The target is a bacterial DUF4242 domain-containing protein.

Target sequence: MGDKVKKMLSRYFIERNIKDIASMDGDGRKKTSCHSNNVLFEMQQEGKHIQWEYSYIAEDKTFCFYLSDSVDLIYEHSQRSGFPVDRVCEVFDSIDPTTSGDRL

Starting minibinder sequence: MSLRERAFAALARALNKNGLVIPYSEAKRVLREEIGMKSERDIRRMLFIMKRMVVEDMETGKDYTFYEKNGYFYLRQI

Computed backbone of the complex, before any changes:
């Protein structure tokens, strides 16, 4: 298994405006997550490479990170799931507090 | 082979040996000890990159990628 690297997915940041999303309870979070995962599973069964990495919930929006063949799949997931896409940016790298700590 | 390719091969071997799931700390240990990466940041960054790699299992034709959840690192069909 893992004989050959086939391709590299792109990573996308997605902002979604969803009024009062932070007030959603645990059951609502489960249902929302299940719905997103069901759409992703269907897309994956169609041979489309798209994967949900994680999301953060703010008061009236979510910030989501996905891995995908193209930005087109981000919009397709949005259309099929009903979750909005208000901003999409490709993500190339990450930094954190330890980035500076490896240099003196 | 490139550092990415060596890292991928080592992680894939570890995952295949352990039922396609290992602790995230084990993934880091593999990169540190088997690949020889020394920087904790570089190791985390390599794992960040690994999750973008799609790999075909030539025996089955199925595609896989790495996935991280709740302190574990997976090799998952996509």
């Amino acid at each position: 298994m893992g004989d050959k690297v086939k391709k590299m997915l792109s990573r996308y940041f997605i902002e979604r405006n969803i009024k009062d999303i932070a007030s959603m309870d645990g059951d609502g979070r489960k249902k929302t997550s299940c719905h997103s995962n069901n759409v992703l599973f269907e897309m994956q069964q169609e041979g489309k490479h798209i994967q949900w990495e994680y999301s953060y919930i703010a008061e009236d929006k979510t910030f989501c990170f996905y891995l995908s063949d193209s930005v087109d799949l981000i919009y397709e997931h949005s259309q099929r799931s009903g979750f909005p896409v208000d901003r999409v940016c490709e993500v190339f790298d990450s930094i954190d507090p330890t980035t500076s700590g490896d240099r003196l | 082979m490139s550092l990415r390719e060596r890292a991928f091969a080592a992680l894939a071997r570890a995952l295949n040996k352990n039922g396609l799931v290992i602790p995230y700390s084990e993934a880091k240990r593999v990169l540190r000890e088997e690949i020889g990466m020394k920087s904790e940041r570089d190791i985390r960054r390599m794992l960040f990159i690994m999750k973008r790699m799609v790999v075909e299992d030539m025996e089955t034709g199925k595609d896989y990628t790495f996935y991280e959840k709740n302190g574990y690192f997976y090799l998952r069909q996509i």

All structures and binding effects here are predicted rather than measured, so experiments could tell a different story.

## Candidate 1: Arg45Leu

Arg45Leu, in helix 3 of the binder, makes the modelled interaction weaker than that of the starting design. The arginine forms a salt bridge with the target's Asp93, which an uncharged leucine cannot do. Losing that pairing is a likely cause, but the mutant cannot be placed reliably on the target, so its contacts are unknown.

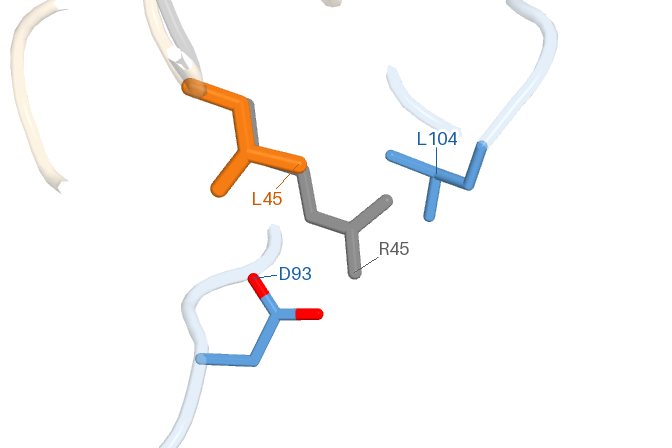
Arg45Leu is shown with the old side chain in gray, the new one in orange, and target residues Asp93 and Leu104 in blue. Dashes in these pictures mark polar contacts in a single prediction; the discussion ignores those that don't recur across predictions.

## Candidate 2: Val54Ser

With Val54Ser in the binder's strand 2, the modelled interaction gets far weaker. Valine makes backbone-to-backbone hydrogen bonds with target Lys6 and Lys7 and rests against both, as well as target Leu9. No dependable arrangement emerges for the mutant complex. Serine has the same backbone groups, so the problem may be its smaller nonpolar surface and lower preference for strands.

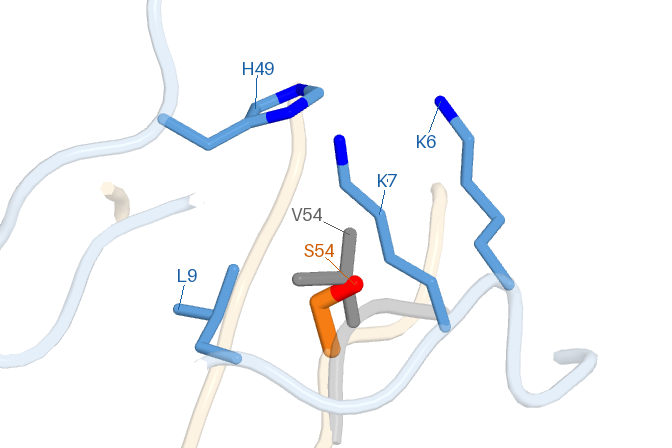
Val54Ser is shown with target Lys6, Lys7, Leu9 and His49.

## Candidate 3: Asn16Arg + Asp57Pro

Asn16Arg + Asp57Pro leaves the modelled interaction about the same. In binder helix 1, Asn16 only grazes target Met1, whereas arginine forms a salt bridge with target Asp3. In strand 2, proline removes a negative charge close to that same aspartate. Packing against target Lys6 also shifts from binder Val54 to Glu56. Both charge changes look helpful, so the contacts do not explain the lack of gain. The starting design remains the best so far.

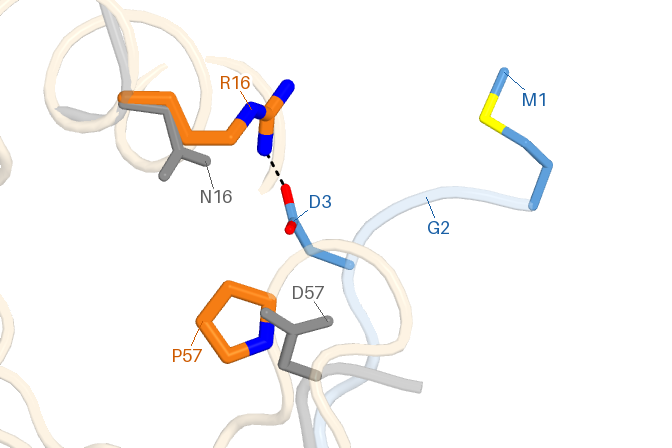
Asn16Arg + Asp57Pro appears beside target Met1, Gly2 and Asp3.

## Candidate 4: Phe66Leu

Phe66Leu, in binder strand 3, strengthens the modelled interaction and is carried forward. Phenylalanine only brushes target Gln51, and leucine has no consistent target contact. The new contacts lie elsewhere: binder Glu5 settles against target Val5 and binder Arg52 against target Leu9, while binder Val54 loses its packing with target Lys6. The benefit is probably indirect, with a smaller hydrophobic side chain adjusting how the binder's own helices and strands fit together.

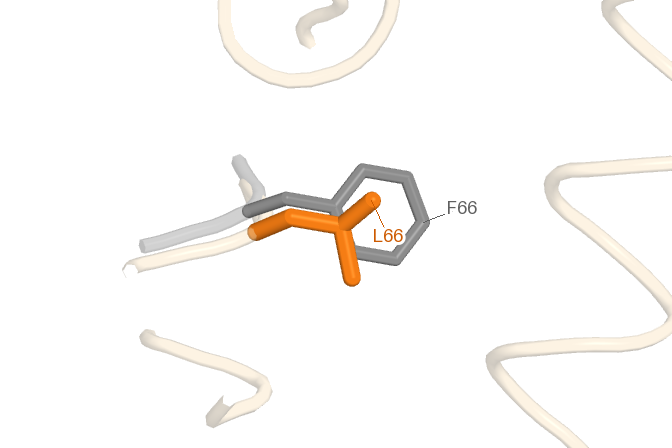
Phe66Leu is shown with no target residue near enough to draw.

## Candidate 5: Val54Gln

Val54Gln gives a much weaker modelled interaction than the best design so far. In that design, the strand 2 valine pairs its backbone with target Lys6 and Lys7 and lies against target Lys7 and Leu9. The mutant's placement is too uncertain to interpret. Since both a short and a long polar side chain do badly, this site seems to need a compact hydrophobic residue suited to a strand.

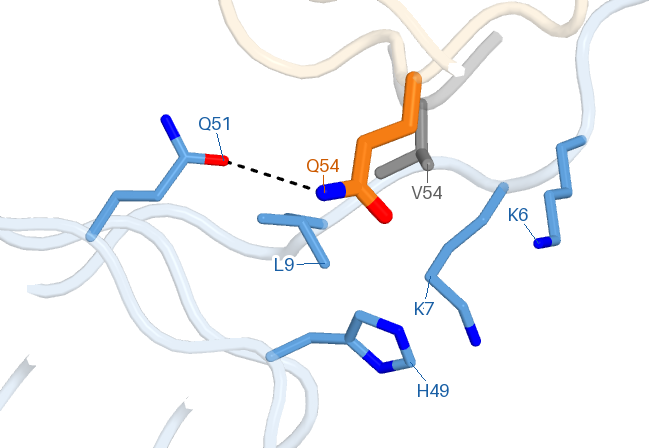
Val54Gln is drawn among target Lys6, Lys7, Leu9, His49 and Gln51.

## Candidate 6: Thr65Gln

After Thr65Gln in binder strand 3, the modelled interaction is essentially unchanged, and the mutation is not kept. Threonine scarcely reaches target Gln51, while the longer glutamine hydrogen-bonds to it. Meanwhile, binder Met53 loses contact with target Val5. The two effects may cancel, or the new bond may be worth little because both amides could otherwise bond to water.

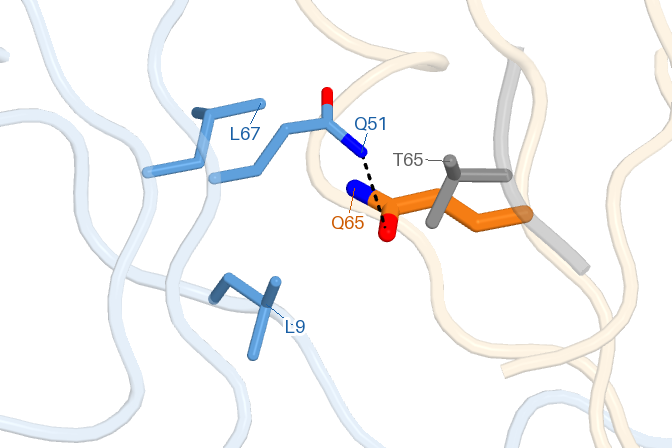
Thr65Gln is shown near target Leu9, Gln51 and Leu67.

## Candidate 7: Lys51Gln

Lys51Gln, in binder helix 3, weakens the modelled interaction. Lysine forms a salt bridge with target Glu53, although it also sits near the positive target Arg11. Glutamine makes only glancing contact with those two residues and target Leu67. Removing the charge takes away an attraction and a repulsion together, and the result suggests that the attraction matters more.

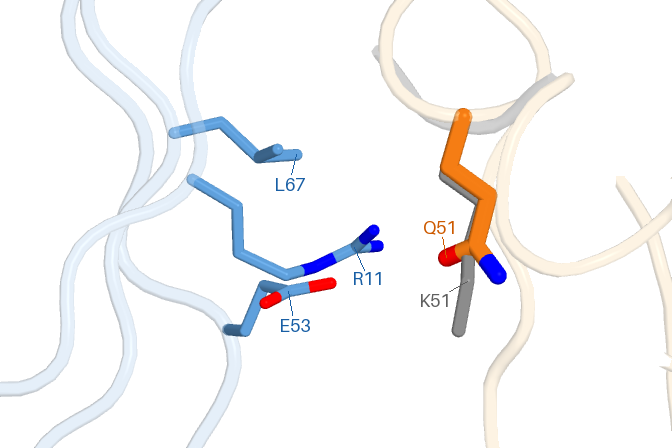
Lys51Gln appears with target Arg11, Glu53 and Leu67.

## Candidate 8: Arg52Lys

With Arg52Lys in binder helix 3, the modelled interaction gets weaker. Lysine preserves the positive charge, the packing against target Met8, Leu9 and Arg11, and the backbone pairing with Leu9, and it adds contact with target Leu67. What it lacks is arginine's additional hydrogen bond to the backbone of target Leu9. The reach and geometry of the guanidinium group therefore appear to supply something that charge alone cannot.

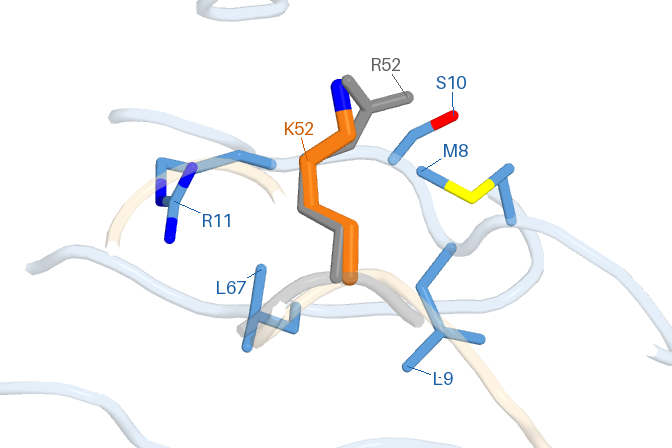
Arg52Lys is drawn alongside target Met8, Leu9, Ser10, Arg11 and Leu67.

## Candidate 9: Val55Gln

Val55Gln, in binder strand 2, yields a weaker modelled interaction. Valine nestles against target Asp3 and Val5. Glutamine keeps the Val5 contact and hydrogen-bonds to the target backbone at Lys4 and Val5, but no longer packs against Asp3. Binder Met58 also loses its contact with that aspartate, and binder Asp57 no longer holds a like charge near it. The added bonds apparently do not make up for a poorer fit along the strand.

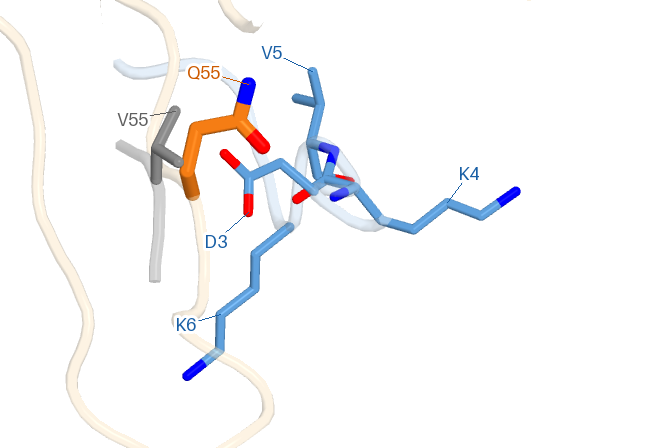
Val55Gln is shown beside target Asp3, Lys4, Val5 and Lys6.

## Candidate 10: Arg4Phe + Val55Trp

Under Arg4Phe + Val55Trp, the modelled interaction weakens. In binder helix 1, phenylalanine lies against target Met8, which arginine hardly reaches. In strand 2, tryptophan retains contact with target Asp3 but loses target Val5. Binder Glu5 loses Val5 too, while binder Val54 regains its packing with target Lys6. The bulky indole may disturb the fit around Val5, though the two mutations cannot be judged separately.

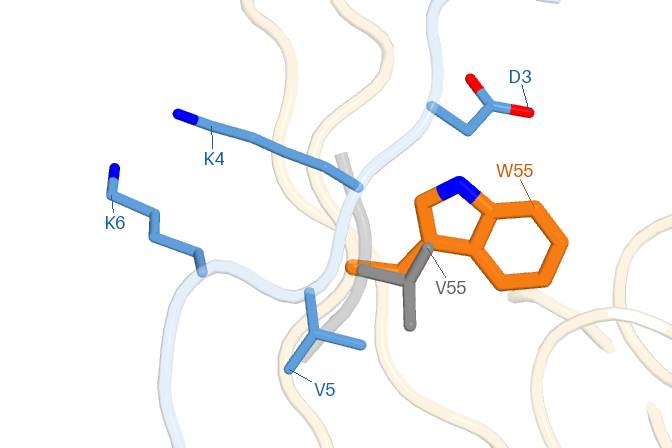
Val55Trp is shown with target Asp3, Lys4, Val5 and Lys6.

## Candidate 11: Arg13Val

Arg13Val makes no appreciable difference to the modelled interaction. Neither side chain at this position in binder helix 1 has a lasting contact with the target. That probably explains why a large change in charge and shape has so little effect.

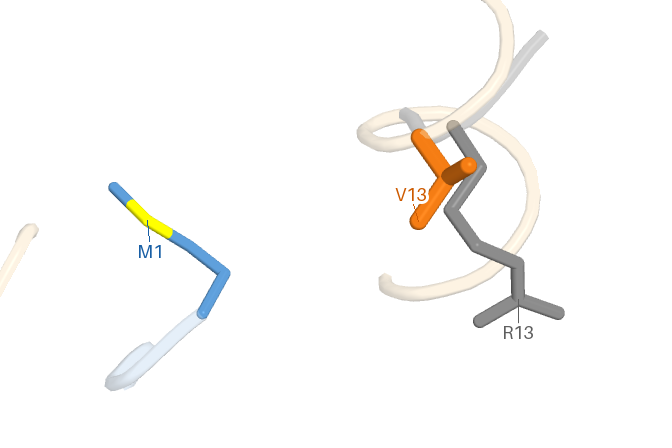
Arg13Val is drawn with target Met1.

## Candidate 12: Arg45Lys

With Arg45Lys in binder helix 3, the modelled interaction holds steady. Lysine keeps the salt bridge to target Asp93, gives up arginine's packing against it, and adds a hydrogen bond to the backbone of target Ser94. Taken with the weaker leucine variant, this suggests that positive charge is the main requirement here. The best design so far still carries only Phe66Leu.

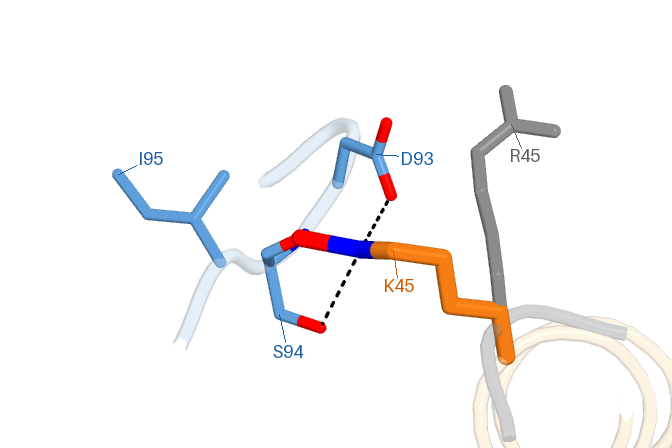
Arg45Lys appears next to target Asp93, Ser94 and Ile95.

## Candidate 13: Ala9Leu + Asn16Arg

Ala9Leu + Asn16Arg makes the modelled interaction stronger, and both helix 1 mutations join the best design so far. Neither original residue contacts the target consistently. Now leucine lightly touches target Asp3, and arginine forms a salt bridge with it. Binder Tyr64 and the backbone of binder Met58 also gain hydrogen bonds to Asp3. Binder Glu56 gains packing with target Lys6, while Met58 loses it with target Lys4.

Closer engagement of Asp3 plausibly explains the gain. The salt bridge cannot take sole credit, however, since it also appears with Asn16Arg + Asp57Pro, which brings no improvement.

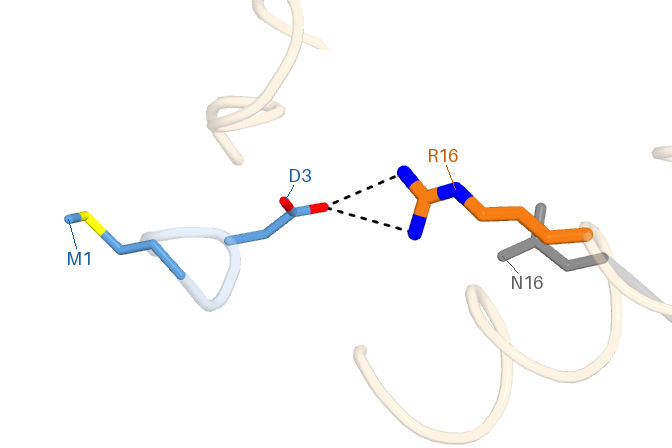
Asn16Arg is shown with target Met1 and Asp3.

## Candidate 14: Phe8Ala

Phe8Ala, in binder helix 1, produces a stronger modelled interaction and is kept. Phenylalanine has no stable target contact, and alanine only skims target Val5. Next door, however, binder Leu9 now packs against target Asp3, Lys4 and Val5. Removing the ring may let this part of the helix sit more snugly against the target. The gain comes even though binder Met58 and Tyr64 lose their hydrogen bonds to target Asp3, and Tyr64 its packing there.

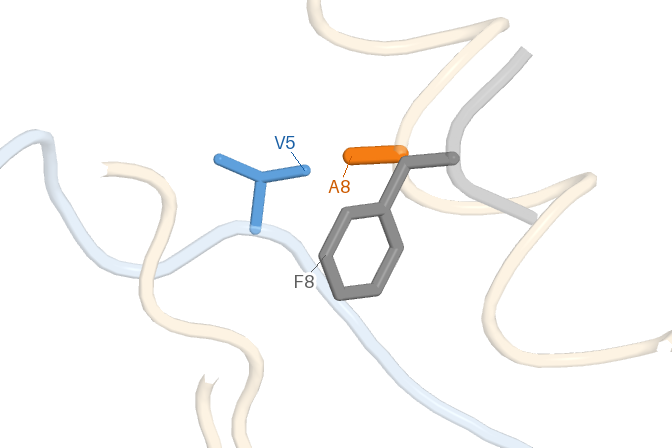
Phe8Ala is drawn beside target Val5.

## Candidate 15: Phe48Leu + Lys51Ile

With Phe48Leu + Lys51Ile in binder helix 3, the modelled interaction becomes far weaker. Leucine keeps the backbone hydrogen bond to target Arg11 but loses the ring's packing against target Arg11, Asp93 and Ser94. Isoleucine rests against target Glu53 and Leu67 but cannot replace lysine's salt bridge to Glu53.

Elsewhere, binder Arg45 gains a hydrogen bond to the target's Ser94 backbone, binder Thr65 meets target Gln51, and binder Ile78 leaves target Ile50. Losing both aromatic packing and a charge pair probably drives the drop, although each mutation's share is unknown.

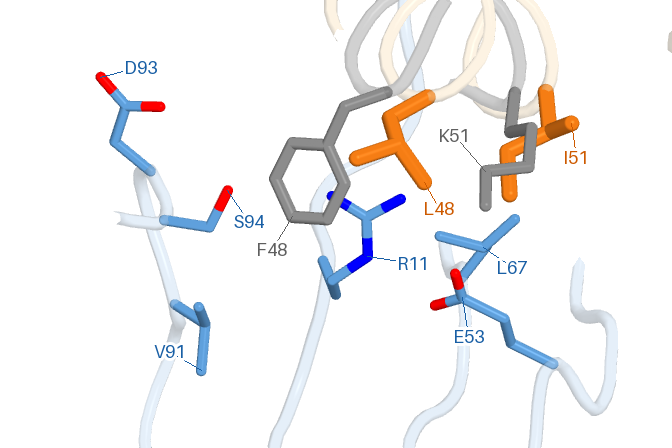
Phe48Leu + Lys51Ile is shown with target Arg11, Glu53, Leu67, Val91, Asp93 and Ser94.

## Candidate 16: Leu66Gly

Leu66Gly, in binder strand 3, weakens the modelled interaction sharply. Both residues make only marginal contact with target Gln51. Further away, binder Asp63 loses its hydrogen bond and packing with target His49, and binder Glu56 its packing with target Lys4, while binder Ala12 gains contact with target Asp3. Position 66 seems to support the binder's own structure: leucine may fit better than the larger phenylalanine, whereas glycine may leave a cavity and loosen the strand.

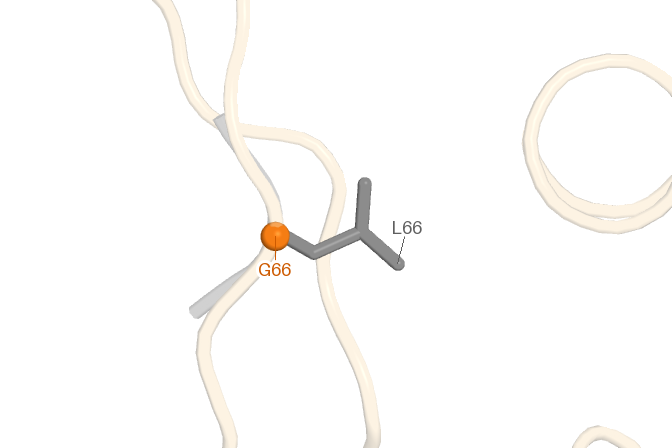
Leu66Gly appears without target residues, as none lies close enough.

## Candidate 17: Arg44Glu + Val55Ile

Arg44Glu + Val55Ile keeps the modelled interaction roughly level and is not carried forward. In binder helix 3, glutamate loses arginine's hydrogen bond to target Thr98 and puts a negative charge near target Asp96. In strand 2, isoleucine retains packing with target Asp3 but not Val5. Binder Glu56 and Met58 also lose packing with target Lys4 and Asp3, respectively. These changes look unfavorable, so the contacts leave the neutral outcome unexplained.

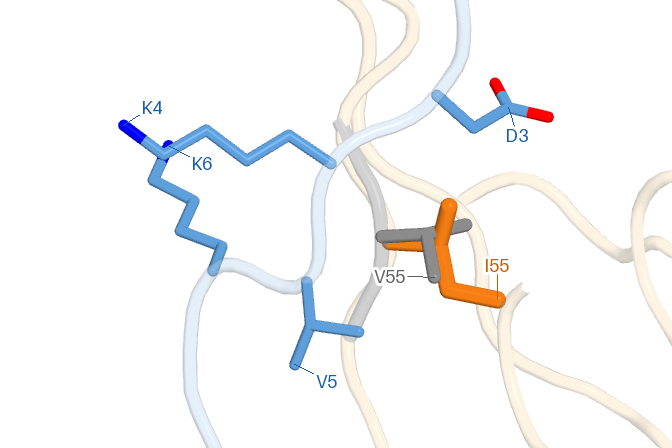
Val55Ile is drawn with target Asp3, Lys4, Val5 and Lys6.

## Candidate 18: Leu9Val + Phe48Trp

Leu9Val + Phe48Trp leaves the modelled interaction much as it is, and neither mutation is kept. In binder helix 1, the shorter valine only grazes target Asp3 and Val5, giving up leucine's fuller contact. In helix 3, tryptophan preserves phenylalanine's contacts and extends to target Val91. Binder Ala12 gains packing with target Asp3, while binder Glu56, Met58 and Ile78 each lose some packing. A gain from the larger ring might offset a loss in helix 1, but neither mutation is tested alone.

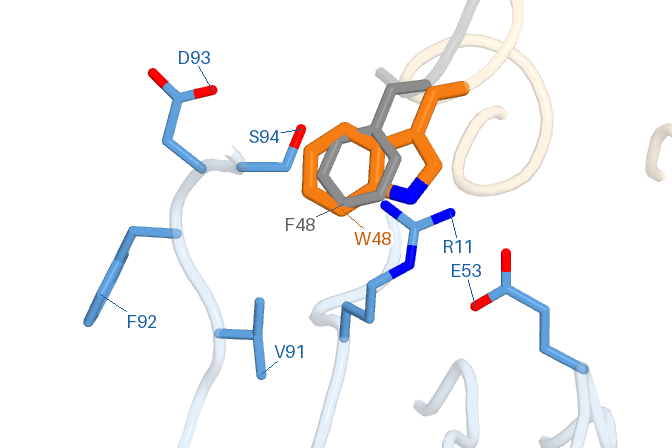
Phe48Trp is shown among target Arg11, Glu53, Val91, Phe92, Asp93 and Ser94.

## The best design overall

The best design carries Phe8Ala + Ala9Leu + Asn16Arg + Phe66Leu, and its modelled interaction is far stronger than that of the starting design. Its interface is predicted with confidence.

Final sequence: MSLRERAALALARALRKNGLVIPYSEAKRVLREEIGMKSERDIRRMLFIMKRMVVEDMETGKDYTLYEKNGYFYLRQI

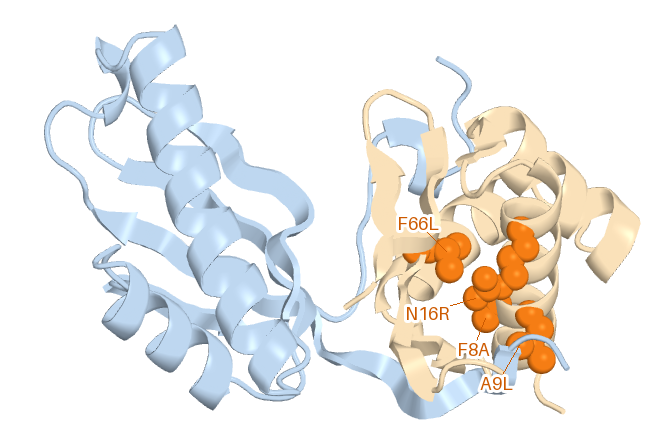
The whole final complex shows the target in pale blue, the binder in pale orange, and the side chains that differ from the start as orange spheres.

## What this target wants from a binder

The predictions favor a binder that pairs backbone to backbone with the target's N-terminal stretch, from Gly2 to Leu9, through binder Arg52, Val54, Glu56 and Met58. Compact hydrophobic side chains suit binder positions 54 and 55, with valine favored at both and isoleucine tolerated at 55 in a double mutant.

In binder helix 3, the predictions favor arginine or lysine at 45 for target Asp93, lysine at 51 for target Glu53, and specifically arginine at 52 for the backbone of target Leu9. An aromatic ring at 48 appears to suit the surface formed by target Arg11, Asp93 and Ser94, although that evidence comes from paired mutations.

Binder helix 1 does best with a small alanine at 8, alongside the combination of leucine at 9, which covers target Asp3 to Val5, and arginine at 16, which pairs with Asp3. Away from direct contact, a medium-sized hydrophobic residue is favored at binder position 66.

The changes to avoid in the binder, according to these predictions, are polar residues at 54 or 55, loss of positive charge at 45 or 51, lysine at 52, glycine at 66, and possibly a bulky ring at 55.